A loop tryptophan was the most distinctive residue of this site on bacterial acylphosphatase, offering a broad aromatic face to a binder. Beside it lay a Gly-Val-Gly loop segment and a helix bearing aromatic and basic side chains. Every structure and binding outcome described here was computed, and none was measured.

Target sequence: MSLVRAHFLVKGFVQGVGFRYFVLRQAAALQLNGWVRNRYNGSVEGVVEGPEAEVKEFLDRCRRGPAWAEVKEVKVQYEEPRGETTFRIRSSV

Starting minibinder, 93 residues: MEEKIKAKLKKEARKKLVDLPKKELNDLLEDFDGMFNRMVNKYGLSKKDALIEAIKFMLENYFKAFKQEFPKFKKETEELEKAFEKGLKELKN

Here is the predicted structure of the unmutated complex.
Amino acid sequence: MSLVRAHFLVKGFVQGVGFRYFVLRQAAALQLNGWVRNRYNGSVEGVVEGPEAEVKEFLDRCRRGPAWAEVKEVKVQYEEPRGETTFRIRSSV
Amino acid sequence: MEEKIKAKLKKEARKKLVDLPKKELNDLLEDFDGMFNRMVNKYGLSKKDALIEAIKFMLENYFKAFKQEFPKFKKETEELEKAFEKGLKELKN
């Protein structure tokens, strides 16, 4: 399948509850690359790269979130792939 | 009992990771507290079950990613993992 890259923004009660590490686990399970970070406005932002089907499943998992978070919205914008080789947590901005 | 174990684990984190930048240490402590508190207060888990689940997430996900992000603190993180494992055993017995 073709490689896709999605920039995602997760809104809701999603900080201070380990959401970034939930995301890391989902990316590892689906063998996807990219990064995730907290933003100071309370959202969680990231990019995810990989086969289209797995990226779509990753985004669906983010929409559901871990039971202790409250995901209200996931905004998605597709971008040109950049060749991500790892999935990592980045510093907050 | 659960509160005493949780407080002890947070104290261990502060001790083992004393040289970590304060922002990153506060994020770790806030994530641990936040997961526990939401499980208890929002989703109605017992304090015991909430702490078990929070510790499991820290061991199975958080510390693995943490060691990759902060390799300089790998040994300290592994010592902290042992403390969390001990706390988990105490809660289950």
């Amino acid at each position: 399948m073709s490689l896709v890259r999605a920039h995602f923004l997760v809104k809701g009660f999603v900080q201070g509850v380990g959401f970034r590490y939930f995301v890391l686990r989902q990316a590892a399970a689906l063998q996807l690359n990219g990064w995730v970070r907290n933003r100071y406005n309370g959202s969680v932002e990231g990019v995810v790269e990989g086969p289209e089907a797995e990226v779509k499943e990753f985004l669906d998992r983010c929409r559901r979130g871990p039971a202790w978070a409250e995901v209200k919205e996931v905004k998605v914008q597709y971008e040109e792939p950049r060749g991500e080789t790892t999935f990592r947590i980045r510093s907050s901005v | 009992m659960e509160e005493k174990i949780k407080a002890k684990l947070k104290k261990e984190a502060r001790k083992k990771l004393v040289d970590l930048p304060k922002k990153e240490l506060n994020d770790l402590l806030e994530d641990f507290d936040g997961m526990f508190n939401r499980m208890v207060n929002k989703y109605g888990l017992s304090k015991k079950d909430a702490l078990i689940e929070a510790i499991k997430f820290m061991l199975e996900n958080y510390f693995k990613a943490f060691k990759q992000e902060f390799p300089k603190f790998k040994k300290e993180t592994e010592e902290l993992e042992k403390a969390f494992e001990k706390g988990l055993k105490e809660l289950k017995n």

In the starting model, binder helix 2 lay against target Trp68 and the Gly16–Gly18 loop, while helix 3 met target Tyr21, Leu24 and Arg25. Each variant was made from, and compared with, the baseline, meaning the best design up to that point. All mutations were in the binder.

## Variant 1: R38K

Arg38, on helix 2, touched target Phe13 and Val17, hydrogen-bonded to the Trp68 backbone and formed a salt bridge with Glu70. Its replacement by lysine was predicted to weaken binding. The variant had no reliable pose, but because the charge was retained, the loss probably reflected arginine's longer reach and additional hydrogen-bond donors.

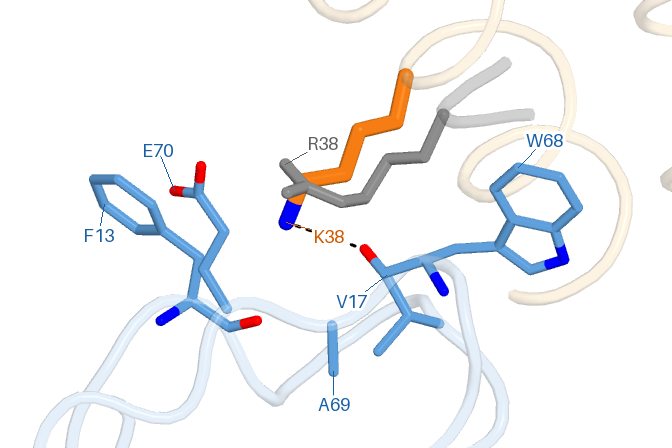
R38K near target Phe13, Val17, Trp68 and Glu70, with the old side chain gray, the new one orange and target residues blue. In every panel, a dashed line is a polar contact in that particular model; only those that persist from model to model count as bonds in the text.

## Variant 2: N61W

N61W put tryptophan on helix 3 where asparagine had rested against target Arg25. The variant came out behind in the prediction, and its placement was uncertain. An indole can stack on arginine, but this position may have lacked room for one.

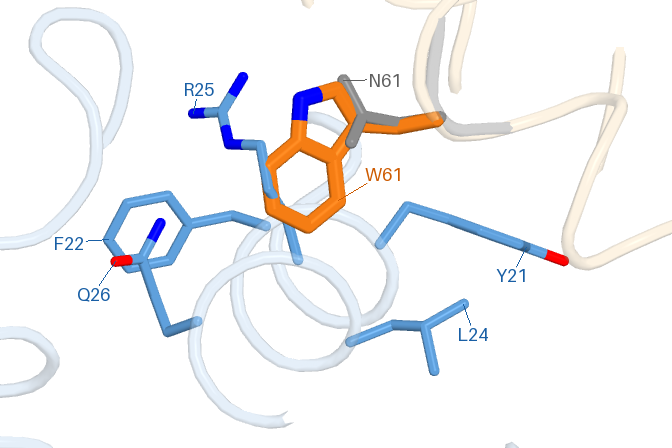
N61W, overlaid on the baseline pose, with target Tyr21, Phe22, Leu24 and Arg25.

## Variant 3: F66N

Phe66 on helix 3, which only grazed target Tyr21, became asparagine. Predicted binding was weaker, with no dependable pose. So marginal a contact hardly explained the result; the ring may also have supported the binder's own helical packing.

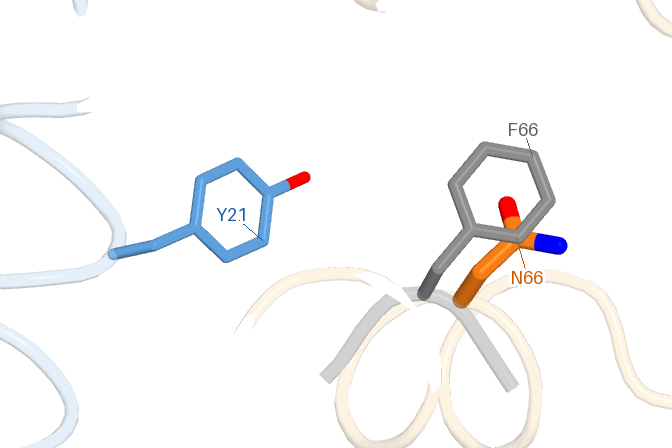
F66N, superimposed on the baseline pose, beside target Tyr21.

## Variant 4: G34L

G34L added a side chain where helix 2 passed lightly over target Gly16 and Val17. The mutation was expected to reduce affinity. The complex could not be modelled with confidence, but leucine plausibly crowded a loop that glycine had let the helix approach.

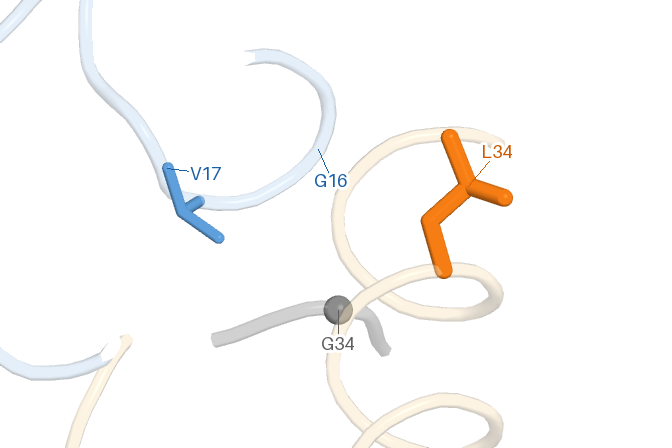
G34L opposite target Gly16 and Val17.

## Variant 5: Y62E

Binder Tyr62, on helix 3, lay against target Tyr21 and was changed to glutamate. Predicted binding was much weaker, and no clear pose emerged. The likely cost was the exchange of an aromatic contact for a charge that would have to shed water to enter the interface.

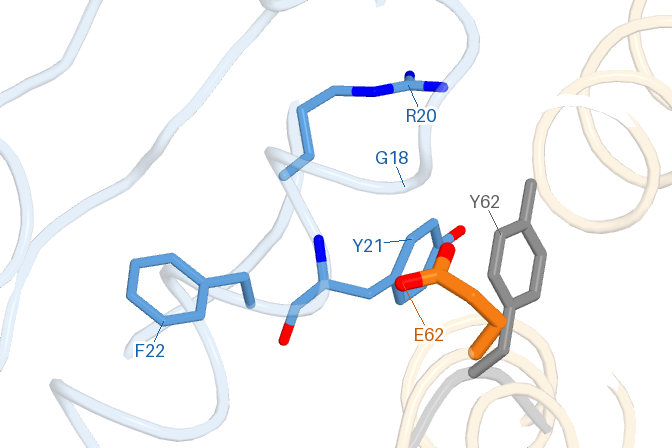
Y62E, laid onto the baseline pose, with target Gly18, Arg20, Tyr21 and Phe22.

## Variant 6: D31L and E69V

Two acidic residues became hydrophobic. Asp31 on helix 2 had hydrogen-bonded to the backbone of target Val17 and Gly18, while Glu69 on helix 3 had paired with target Arg88 and bonded to the Ile89 backbone. Together the mutations were predicted to impair binding severely. No trustworthy pose remained. Neither new side chain could make those polar bonds, although this variant alone could not apportion the loss.

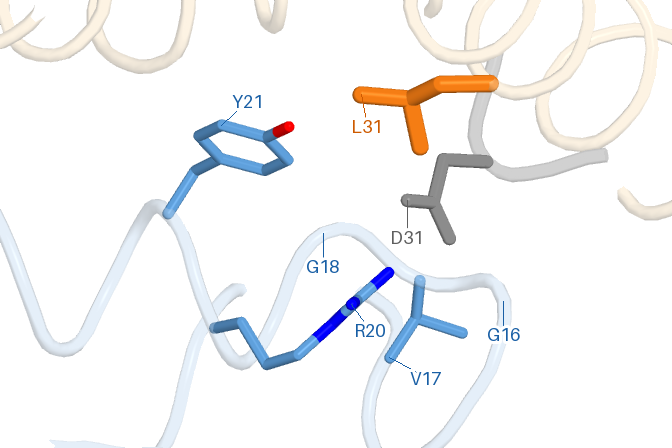
D31L with target Gly16, Val17, Gly18, Arg20 and Tyr21.

## Variant 7: K23A

K23A shortened a helix 2 lysine that brushed target Tyr40 and Ser92. The variant fell behind in the prediction and lacked a well-defined pose. The faint original contacts did not account for this.

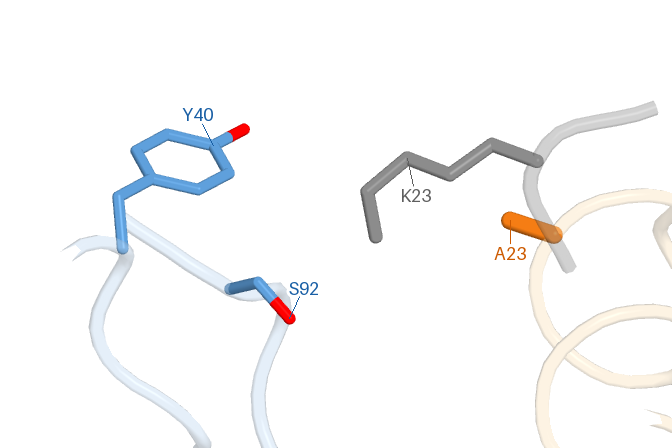
K23A near target Tyr40 and Ser92.

## Variant 8: F57I and Y62R

This variant replaced two rings on helix 3: Phe57, which touched target Trp68, and Tyr62, which touched target Tyr21. It was expected to reduce affinity greatly. The binder could not be placed reliably. Losing aromatic packing at two parts of the site was a reasonable explanation, though the separate effects were unknown.

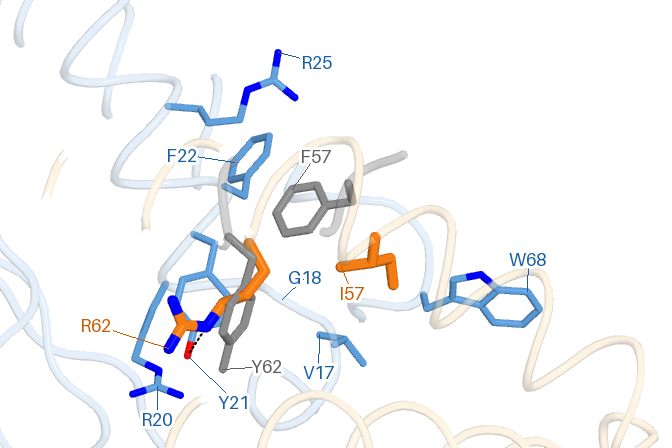
F57I and Y62R with target residues including Tyr21, Phe22, Arg25 and Trp68.

## Variant 9: A65M

Ala65 on helix 3 set its methyl group against target Tyr21 and Leu24. With methionine there, the design came out far behind in the prediction. Its pose was unresolved, but the longer side chain probably could not fit where the two helices met closely.

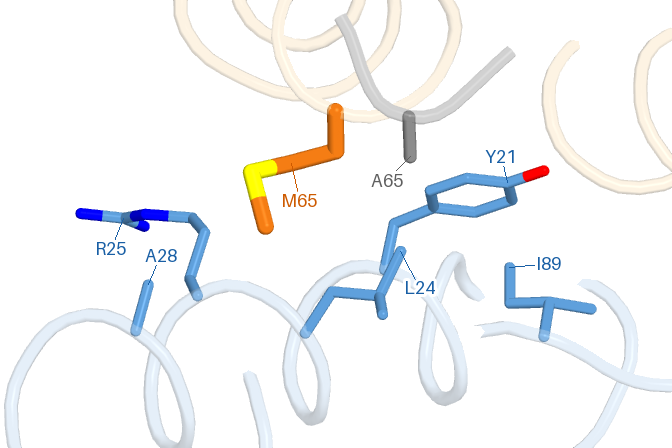
A65M among target Tyr21, Leu24, Arg25, Ala28 and Ile89.

## Variant 10: E30S and E69S

Serine replaced both Glu30, which skimmed target Gly16 from helix 2, and Glu69, the partner of target Arg88 and Ile89. The pair was predicted to weaken binding and gave no dependable pose. Serine may have been too short to reach the partners of position 69, but neither mutation was tried alone.

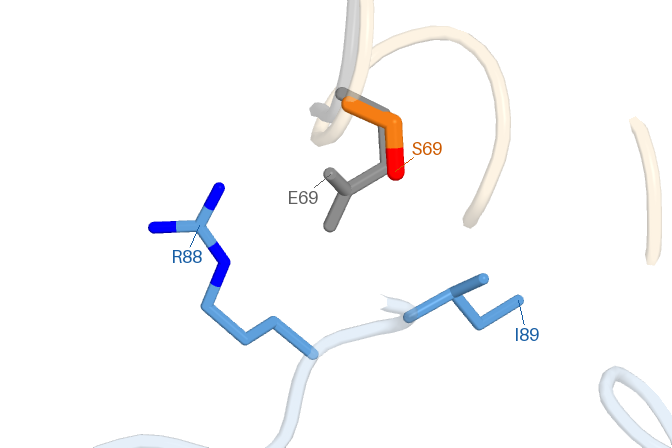
E69S, overlaid on the baseline pose, with target Arg88 and Ile89.

## Variant 11: D31L

Here leucine replaced Asp31, the hydrogen-bond partner of target Val17 and Gly18, while binder Glu69 was retained. Predicted binding was far weaker, again without a reliable pose. D31L was thus sufficient for a large loss. Backbone NH groups in a glycine-rich loop often cradle an anion, and leucine presumably covered these without satisfying them.

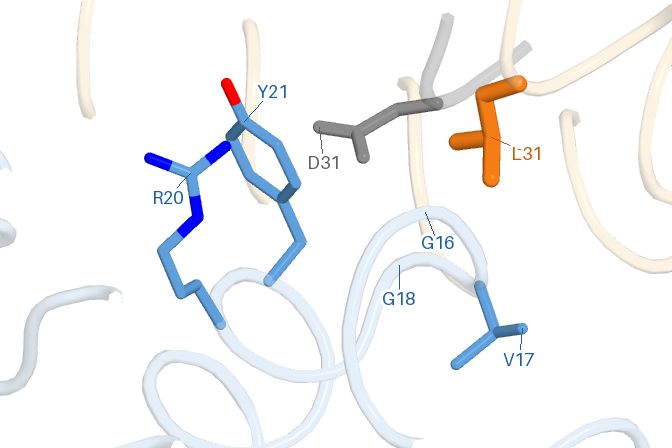
D31L beside target Gly16, Val17 and Gly18, with Arg20 and Tyr21.

## Variant 12: E85D

E85D shortened an acidic side chain on helix 4 that had no consistent contact with the target. Predicted binding was essentially unchanged. Aspartate made no lasting contact either, as suited a conservative change away from the interface. The starting design remained the baseline.

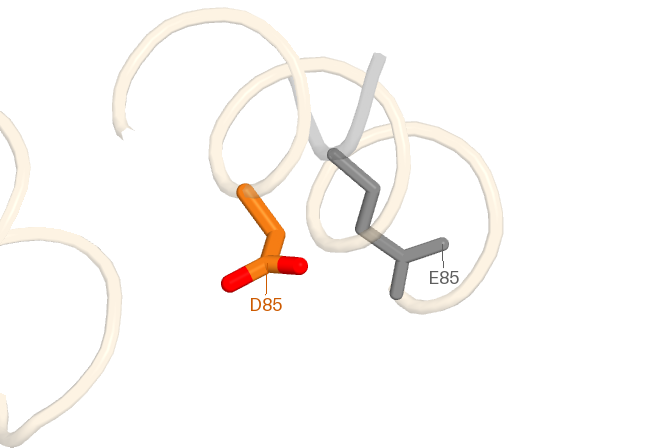
E85D, with no target residue near enough to be drawn.

## Variant 13: Y43L

Tyr43 on helix 2 leaned on target Trp68 and hydrogen-bonded to the Ala67 backbone. Changing it to leucine was predicted to strengthen binding greatly, and this variant became the baseline.

Leu43 packed against both Ala67 and Trp68. Neighbouring binder Lys42 gave up its salt bridge with target Glu70 and gained hydrogen bonds to the backbone of Ala67 and Ala69. The smaller side chain probably fitted the loop better and left room for lysine to serve its carbonyl groups. A hydrogen bond in the starting model was therefore no guarantee that the residue making it suited the position best.

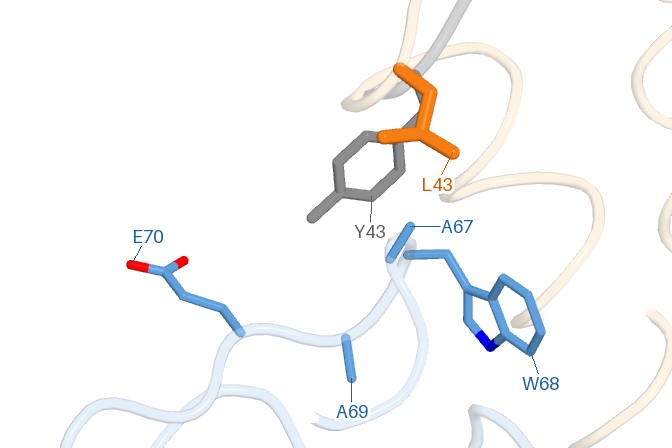
Y43L with target Ala67, Trp68, Ala69 and Glu70.

## Variant 14: Y62D

On the baseline carrying Leu43, aspartate replaced Tyr62, the ring against target Tyr21. The mutation was predicted to impair binding sharply, leaving the pose uncertain. It echoed the glutamate result and supported the inference that this contact needed a broad, uncharged surface.

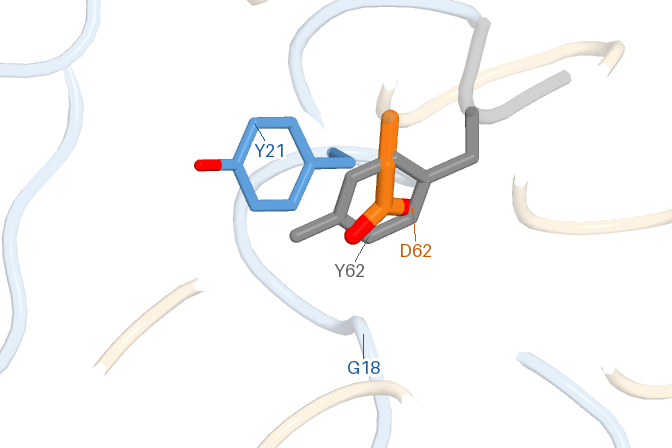
Y62D beside target Gly18 and Tyr21.

## Variant 15: R38E

R38E reversed the charge of Arg38, which in this baseline touched target Phe13 and Trp68, bonded to the Trp68 backbone and paired with Glu70. The reversal was expected to reduce affinity substantially. Glu38 kept only the Phe13 contact, and binder Lys42 lost its bond to target Ala67. Glutamate could not donate a hydrogen bond to a carbonyl and was probably repelled by Glu70. Taken with R38K, this suggested that both charge and the guanidinium group mattered.

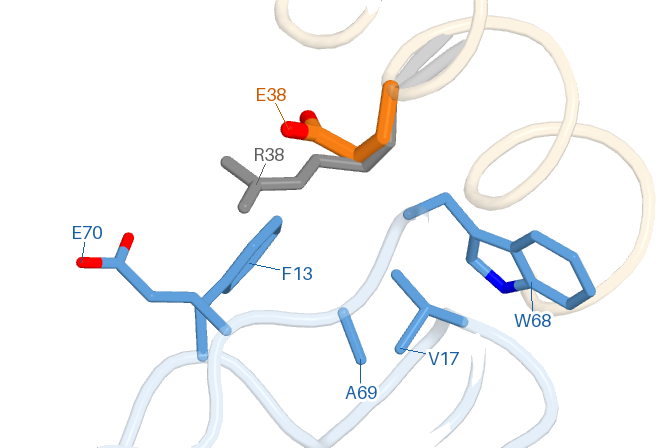
R38E with target Phe13, Val17, Trp68, Ala69 and Glu70.

## Variant 16: E30D and F57L

Two side chains were trimmed: Glu30, now resting on target Gly16, and Phe57, now touching target Phe22 as well as Trp68. The variant came out far behind in the prediction.

Asp30 scarcely reached Gly16, and Leu57 retained Trp68 but lost Phe22. Salt bridges from binder Asp27 to target Arg20 and from binder Arg38 to target Glu70 also disappeared, although new contacts formed with target Gly18, Tyr40 and Ser92. Phenylalanine may have been needed to span the two target rings, consistent with the variant containing F57I, but its role was never isolated.

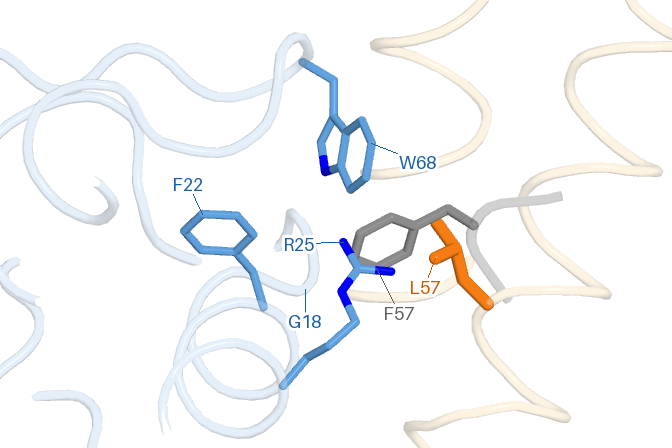
F57L with target Gly18, Phe22, Arg25 and Trp68.

## Variant 17: K64P and E69Q

Both mutations lay on helix 3. Lys64 had pressed against target Arg25, bringing like charges together, while Glu69 had touched target Leu24 and formed a salt bridge with Arg88. The pair was predicted to improve binding and joined Y43L in the baseline.

Pro64 made only glancing contact with Arg25, which gained a hydrogen bond to the backbone of binder Glu60. Gln69 lacked the salt bridge but lay against target Ile89 and bonded to its backbone. Relief of charge repulsion may have helped, as may an amide with the reach that serine and valine lacked. Neither mutation could be credited separately.

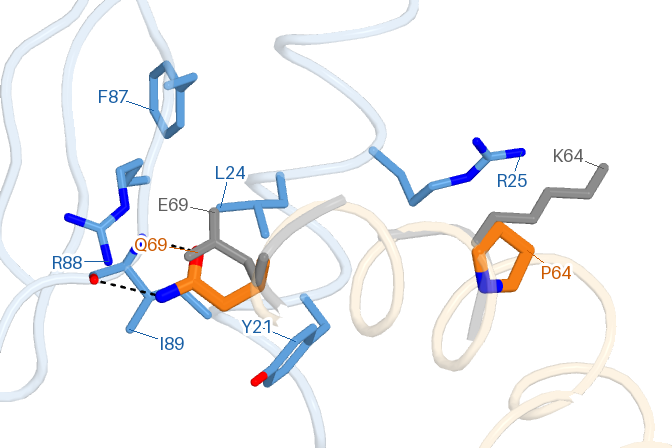
K64P and E69Q with target residues including Leu24, Arg25, Arg88 and Ile89.

## Variant 18: E30I

E30I placed a branched hydrocarbon where Glu30 met target Gly16. Predicted binding stayed about the same, and the baseline was kept. Ile30 only brushed Gly16, and binder Ala65 lost a contact with target Arg25. The charge at position 30 thus appeared dispensable.

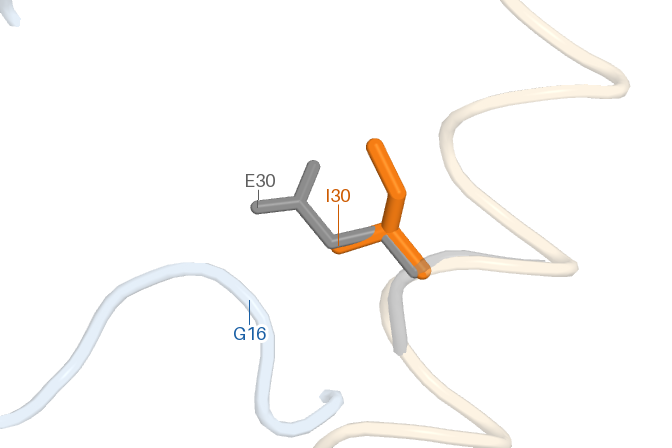
E30I next to target Gly16.

## The resulting design and its site

The best design was variant 17, carrying Y43L, K64P and E69Q. Its predicted binding was much stronger than that of the start, and its interface was modelled with confidence.

Final sequence: MEEKIKAKLKKEARKKLVDLPKKELNDLLEDFDGMFNRMVNKLGLSKKDALIEAIKFMLENYFPAFKQQFPKFKKETEELEKAFEKGLKELKN

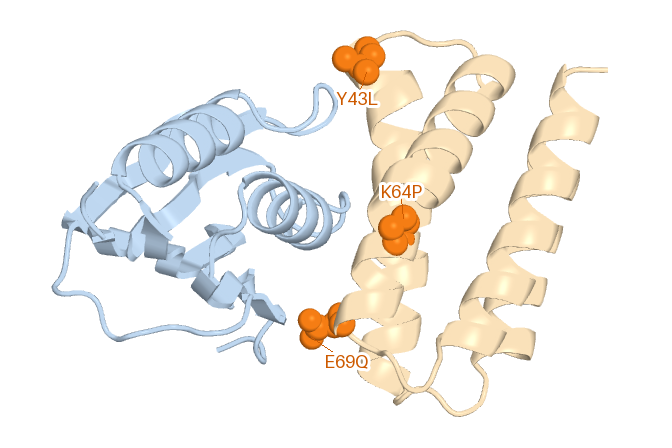
The whole final complex, with the target pale blue, the binder pale orange and side chains that differ from the start as orange spheres.

Around target Trp68, the predictions favored a hydrophobic surround of binder Met35, Met39, Leu43 and Phe57, with leucine much preferred to tyrosine at 43; the methionines were never varied. They also favored polar groups matched to the target's backbone: a carboxylate at binder position 31 for Val17 and Gly18, and arginine at 38 for Trp68 and the nearby Glu70 side chain. Binder Lys42 added bonds to target Ala67 and Ala69.

Along the target helix, the predictions favored aromatic rings at binder positions 62 and 66 against Tyr21, and a small residue at 65. Uncharged Pro64 and Gln69 were preferred as a pair. The changes to avoid were added bulk at 34, 61 or 65, charge at 62, a hydrophobic residue at 31, lysine or glutamate at 38 and, for less clear reasons, truncation of Lys23.